A nanobody against a lactose/cellobiose PTS IIB subunit

The surface we are looking at was a largely helical patch on the lactose/cellobiose-specific IIB subunit of the PTS system from Lactobacillus iners, with a loop alongside. The binder covering it was a 118-residue nanobody. Every structure and binding effect described here was computed, and none was measured.

The target sequence: MNKKVTIACTTGLSASILVTKIKQLITDDAITIESTTASQIADIIKQQKTDLLLLAPQLAYLRDQVNELILQKSNNKILVRYISIDLYSQLNANQTLEQIKKIL

The starting nanobody: QVQLVESGGGLVRPGGSLRLSCAASGSISGINSMGWYRQAPGKQRELVARILFLGTTKYADSVKGRFTISRDNAKNAVYLQMNSLKPEDTAVYYCNARLGPGGVYDYWGQGTQVTVSS

Modelled complex:
């Protein structure tokens, strides 16, 4: 039951910090987590490279474009969610991981 | 503030090709889309091609099949490959970037001249 989670922000820096913190909390092999940049989102969606794509709140301006890409493939199974401003501004790894578990 | 630097214009014979480049720098966070407009003397500026940050494109009818817009998001650059050029394509070509939700803020380059003539 290994699920892949990808966290994206504009440049990838804050997402990589959050991912590093979350990796320290993962105690089993149910979740693999990685970070990426906004520039890679289109390829990740088109190639279905992850099970859950979490987008930093600064990427909400891309919401319509993200939705359009998902609809281009009728069988696209990627889950896309946005991390709340409160959790992301604090890089709250514990609560972000708990939200990931609720989604998956 | 966003700065846009165009290059690649010039003089070319009918049927020829040119590739325009535009690089964005400065406060480039939140680029929603980039595109090319053109303006011939005595005419209104018109859209040529636009590409959204995530890749969807739009073209003016007069250039479909001849021009291709592409981008490199890591470099914040956009390119316009112009093939089968006609005298009617003669114009100053302007790079445009739109930022923010709904593309509310516009930024423009200085323009590059494209001349299609025998």
């Amino acid at each position: 039951m290994n699920k892949k989670v990808t966290i994206a922000c504009t440049t990838g820096l804050s997402a990589s910090i959050l991912v590093t913190k979350i990796k320290q909390l993962i105690t089993d092999d149910a979740i693999t987590i990685e970070s990426t940049t906004a520039s890679q989102i289109a390829d990740i969606i088109k190639q279905q490279k992850t099970d859950l794509l979490l987008l930093a709140p600064q990427l909400a301006y891309l919401r319509d474009q993200v939705n359009e890409l998902i609809l281009q493939k009728s069988n696209n199974k990627i889950l896309v969610r946005y991390i709340s401003i409160d959790l992301y501004s604090q890089l709250n790894a514990n609560q972000t991981l708990e939200q990931i578990k609720k989604i998956l | 503030q966003v700065q846009l630097v165009e290059s690649g214009g010039g003089l070319v014979r009918p049927g020829g090709s040119l590739r325009l480049s535009c690089a964005a720098s400065g406060s480039i966070s939140g680029i929603n889309s980039m595109g090319w407009y053109r303006q011939a003397p005595g005419k209104q500026r018109e859209l040529v091609a636009r590409i959204l940050f995530l890749g969807t494109t739009k073209y003016a009818d007069s250039v479909k099949g001849r021009f291709t817009i592409s981008r490199d998001n890591a470099k914040n650059a956009v390119y316009l490959q112009m093939n089968s050029l006609k005298p009617e394509d003669t114009a100053v070509y302007y790079c445009n970037a739109r930022l923010g939700p709904g593309g509310v803020y516009d930024y423009w380059g200085q323009g590059t001249q494209v001349t299609v003539s025998s």

Numbering runs straight along each chain, without an antibody scheme. Swaps were always in the nanobody, and the residues they touched were the target's. Each trial was built on, and compared with, the best design so far, the parent sequence.

The first trial was I31→M + L52→S + T56→Y. I31 made a backbone hydrogen bond to target Y61, L52 rested on Q65, and T56 grazed E68 and Q72. In simulations, this variant bound far less favorably than the parent sequence. No reliable pose emerged, so no single swap could be blamed.

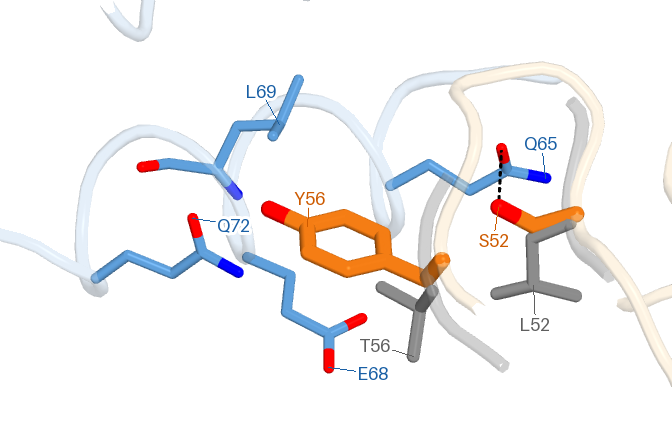
T56→Y and L52→S near target Q65, E68, L69 and Q72, with old side chains gray, new ones orange and target residues blue. The close-ups each come from a single predicted structure, whose polar contacts are dashed; a bond that most other predictions lack is treated as absent in the text.

Next came N32→S in CDR1, where the asparagine made a backbone hydrogen bond to target Q65. Our model suggested that it enhanced recognition. Serine kept that bond and added packing against Y61, perhaps by letting the loop settle closer. This became the parent sequence.

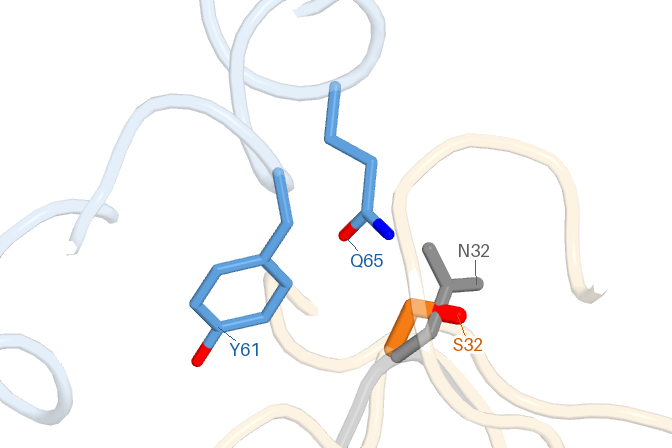
N32→S with target Y61 and Q65.

Then came L54→K + P101→G. L54, in CDR2, sat among target I41, A42, Q65, V66 and L69, while P101, in CDR3, leaned on Y61. With these installed, the nanobody was predicted to be a far inferior binder. It had no convincing pose. A charge in a greasy pocket or a loosened CDR3 could each have contributed.

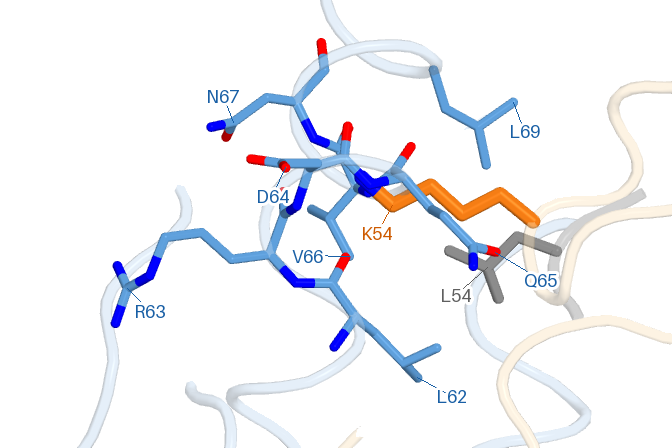
L54→K, laid onto the earlier pose, among target L62, Q65, V66 and L69.

G30→Y replaced a CDR1 glycine that only brushed target Y61. My read of the prediction was probably no real difference in affinity. The new ring did pack against Y61, but that evidently added little, and the parent sequence stayed.

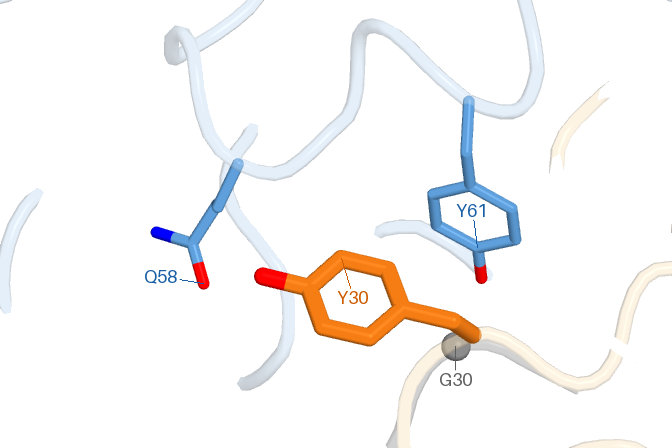
G30→Y with target Q58 and Y61.

The following trial was G30→Y + S32→R + T56→I. G30 skimmed target Y61, S32 touched Y61 and Q65, and T56 hardly reached E68 and Q72. The simulated complex was more favorable than that of the parent sequence. Y30 lay against Y61, R32 added a hydrogen bond to Y61's backbone, and I56 packed on Q65, E68 and L69. Nanobody K58 also gained a salt bridge to E68. Since G30→Y alone had been neutral, the other swaps probably mattered. All three were carried forward.

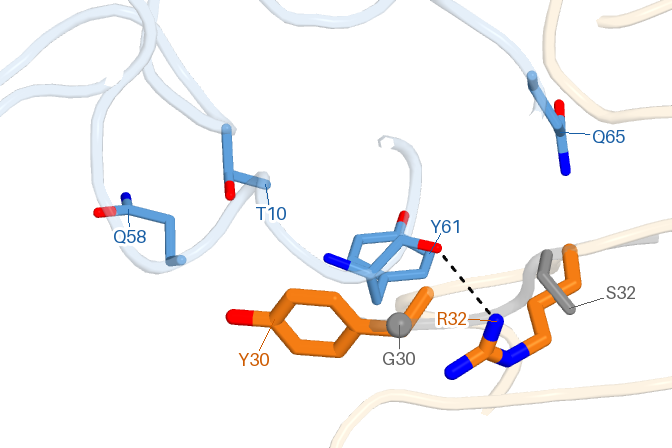
S32→R and G30→Y with target T10, Q58, Y61 and Q65.

L54→D changed the leucine nestled against target I41, Q65, V66 and L69. The model indicated that it severely hindered recognition. The nanobody took a different pose, with D54 in a salt bridge to target K77. Burying a carboxylate in the original hydrophobic pocket was presumably too costly.

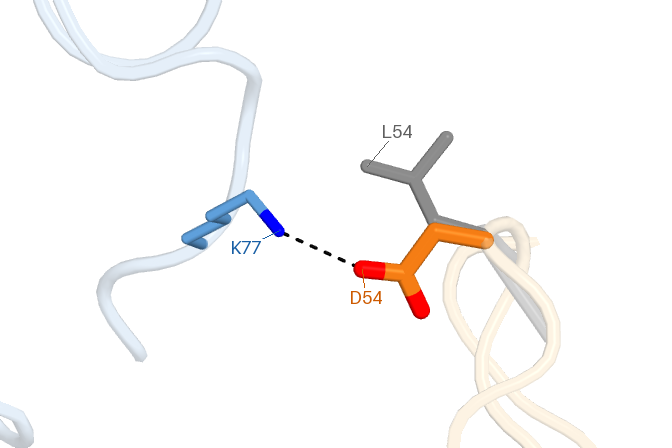
L54→D and target K77, with the old binder laid onto the new pose.

L52→W + I56→A + K58→I altered three CDR2 residues. L52 touched target Q65, I56 covered Q65, E68 and L69, and K58 paired with E68. So modified, the nanobody was expected to be a much poorer binder. No dependable pose remained, though lost packing, lost charge and added bulk were all plausible causes.

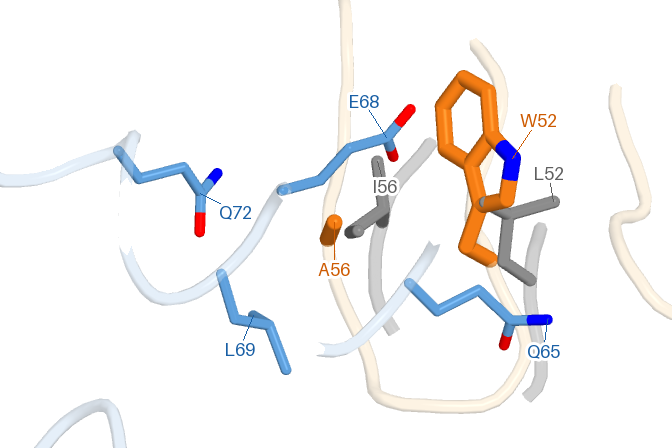
I56→A and L52→W near target Q65, E68, L69 and Q72.

In I56→S + D106→N, the isoleucine had packed on target Q65, E68 and L69, while D106, in CDR3, had no lasting contact. I read the computed result as a probable loss in affinity. S56 hydrogen-bonded to E68, nanobody I31 gained a backbone bond to Y61, and N106 stayed uninvolved. The packing at 56 and the K58 salt bridge disappeared, which likely outweighed the new bonds.

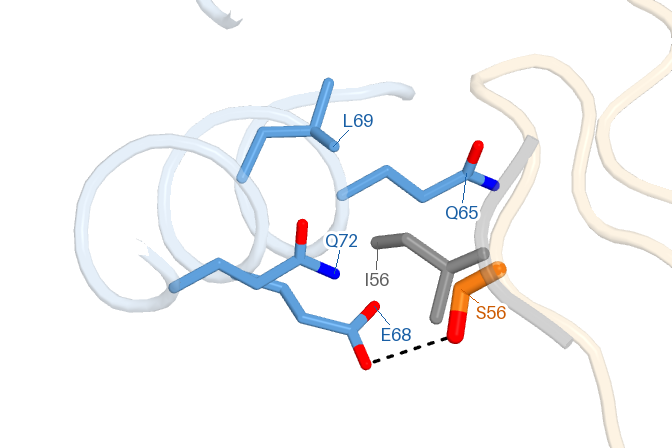
I56→S with target Q65, E68, L69 and Q72.

Y30→F + I56→W + K58→W changed the ring on target Y61, the isoleucine over Q65, E68 and L69, and the lysine paired with E68. In simulations, binding was far less favorable than for the parent sequence. There was no trustworthy pose. Two tryptophans may have crowded the helix, and the charge pair could no longer form.

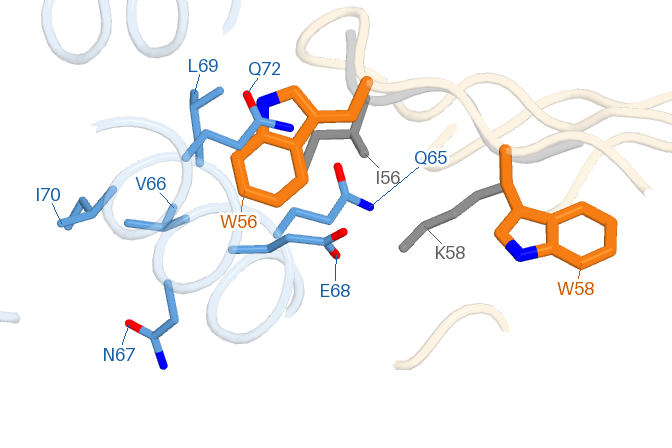
I56→W and K58→W, laid onto the earlier pose, near target Q65, E68, L69 and Q72.

Then came I28→L + R32→Y. I28 had no steady partner, while R32 packed on target Y61, hydrogen-bonded to its backbone and made the backbone bond to Q65. Our model suggested improved recognition. Y32 kept the Q65 bond, packed on D64 and Q65, and hydrogen-bonded to D64. Nanobody I31 regained its Y61 bond, while I56 lost touch with Q65. L28 remained off the interface, making the ring the likelier contributor, though it was not isolated. Both swaps entered the parent sequence.

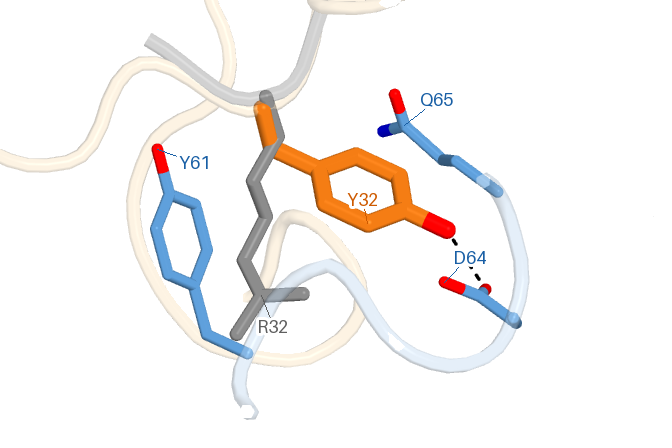
R32→Y with target Y61, D64 and Q65.

In Y30→L + F53→Y + I56→F, Y30 had rested on target Y61, F53 on A38 and L62, and I56 on E68 and L69. With these in place, the nanobody was predicted to be an inferior binder. L30 and Y53 kept the same partners, and F56 extended to Q65 and Q72, but the K58 salt bridge vanished. Wider coverage may not have repaid that loss.

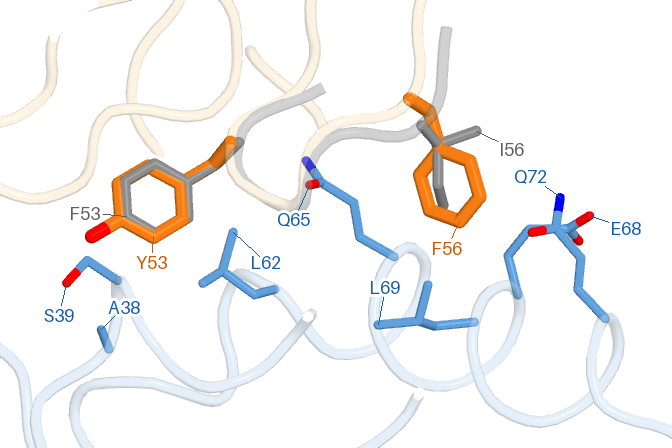
F53→Y and I56→F with target A38, L62, Q65, E68, L69 and Q72.

Y30→L + F53→D replaced the rings lying on target Y61 and on A38 and L62, respectively. My reading of the model was a probable large loss in affinity. L30 still touched Y61, but D53 kept only its backbone bond to Q65. New contacts from nanobody L54 to L62 and I56 to Q65 did not compensate. Trading a ring for a charge beside nonpolar residues was the likelier problem.

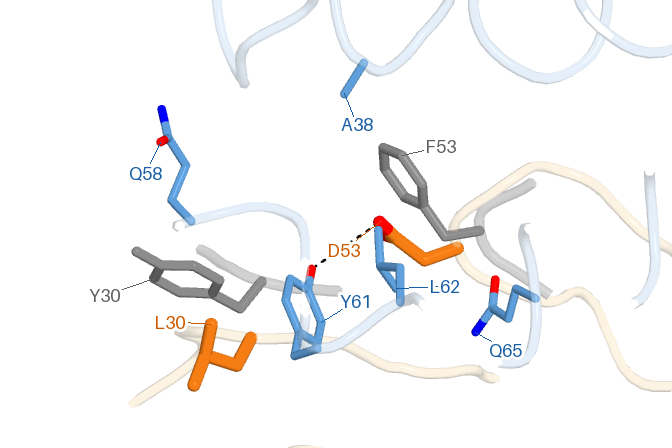
F53→D and Y30→L with target A38, Y61, L62 and Q65.

Y32→F removed the hydroxyl from a residue that hydrogen-bonded to target D64 and packed on D64 and Q65. The simulated variant bound about as favorably as the parent sequence. F32 packed on Y61 instead and kept the backbone bond to Q65, while nanobody I56 regained Q65. The D64 bond thus seemed replaceable. The parent sequence kept its tyrosine.

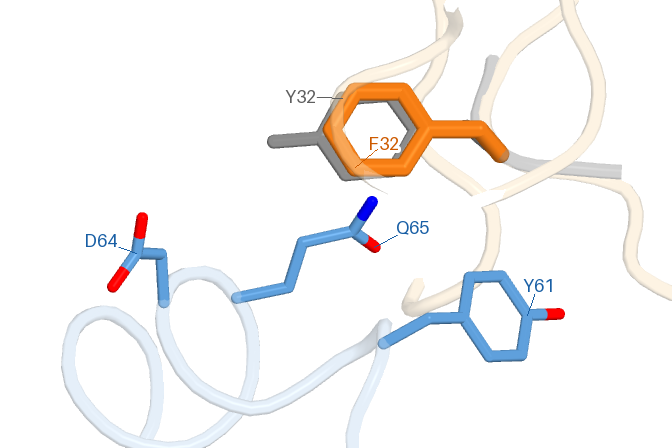
Y32→F with target Y61, D64 and Q65.

L54→Q put an amide where leucine touched target I41, Q65, V66 and L69. The model suggested that recognition was badly impaired. No credible pose was found. Even an uncharged polar group of similar size apparently suited this pocket poorly.

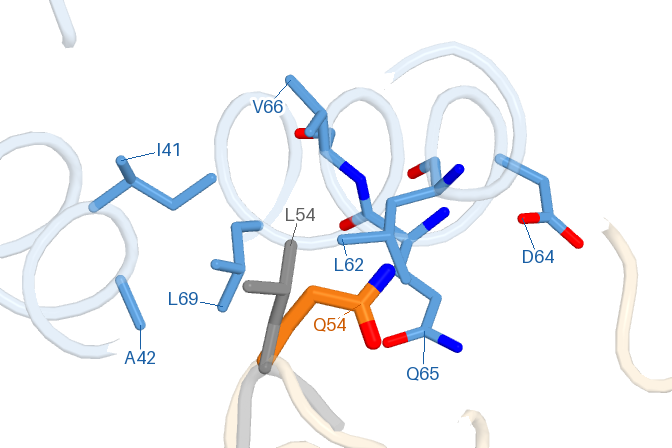
L54→Q, laid onto the earlier pose, among target I41, A42, L62, V66 and L69.

With L52→P + I56→L, the outgoing residues had touched target Q65, and E68 and L69, respectively. The resulting nanobody was expected to be a weaker binder. P52 still met Q65, and L56 shifted to L69, Q72 and K73. Nanobody L54 gained L62 but lost its packing on Q65, V66 and L69, suggesting that a reshaped CDR2 had partly unseated it.

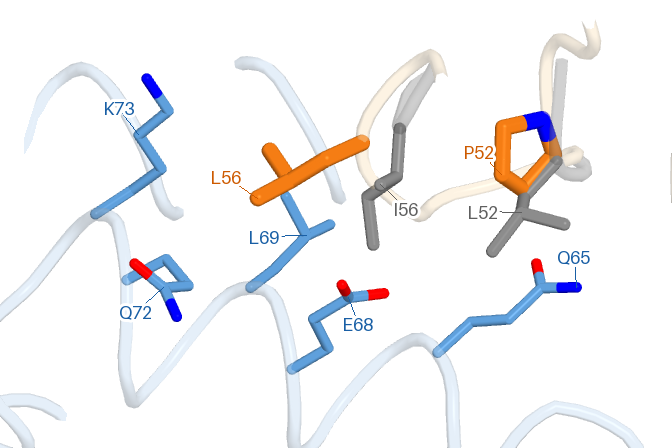
I56→L and L52→P with target Q65, E68, L69, Q72 and K73.

I31→L + L54→W + I56→L changed the residue backbone-bonded to target Y61, the leucine against I41, Q65, V66 and L69, and the isoleucine on E68 and L69. I took the prediction as a probable steep drop in affinity. L31 and L56 kept their partners, and nanobody Y32 gained L62. W54 added packing on A42 and L62 and bonded to A38's backbone, but lost the backbone bond to Q65. Contacts alone did not explain so large a drop, although tryptophan may have been too bulky.

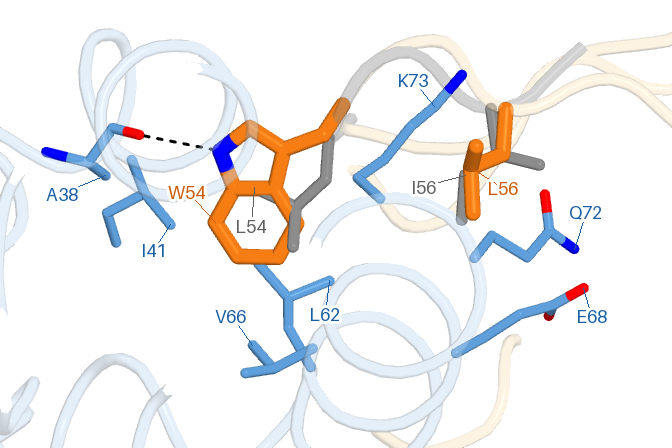
L54→W and I56→L with target A38, I41, L62, V66, E68 and Q72.

The best design overall carried I28→L + G30→Y + N32→Y + T56→I. It was predicted to bind far better than the start, with a confidently modelled interface.

Its sequence: QVQLVESGGGLVRPGGSLRLSCAASGSLSYIYSMGWYRQAPGKQRELVARILFLGITKYADSVKGRFTISRDNAKNAVYLQMNSLKPEDTAVYYCNARLGPGGVYDYWGQGTQVTVSS

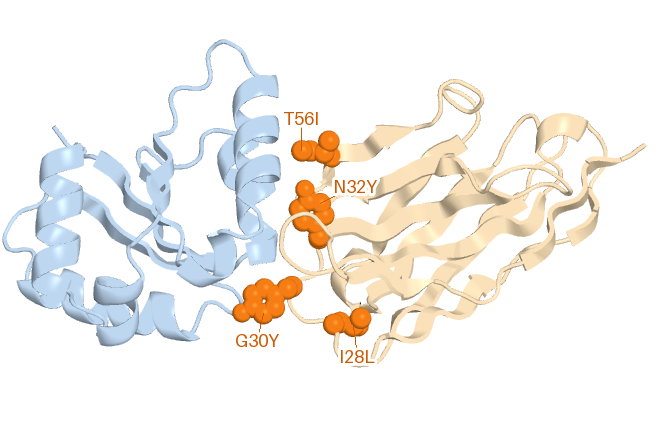
The whole final complex, with the target pale blue, the binder pale orange and side chains that differ from the start as orange spheres.

So what did this target want? The predictions favored leucine at nanobody position 54, against target I41, V66 and L69, and phenylalanine at 53, over A38 and L62. Both made backbone bonds to Q65, as did position 32, where tyrosine and phenylalanine served about equally. They also favored isoleucine at 56, on E68 and L69, with lysine at 58 pairing with E68. The best design kept L52 on Q65 and met target Y61 with Y30, the I31 backbone and P101, though their separate importance was less clear.

The predictions argued most directly against charged or polar side chains at 54. With less certainty, because swaps came together, they disfavored tryptophan there, an acid at 53, proline at 52, and changes that broke the K58 salt bridge. Extra contacts alone did not guarantee better predicted binding.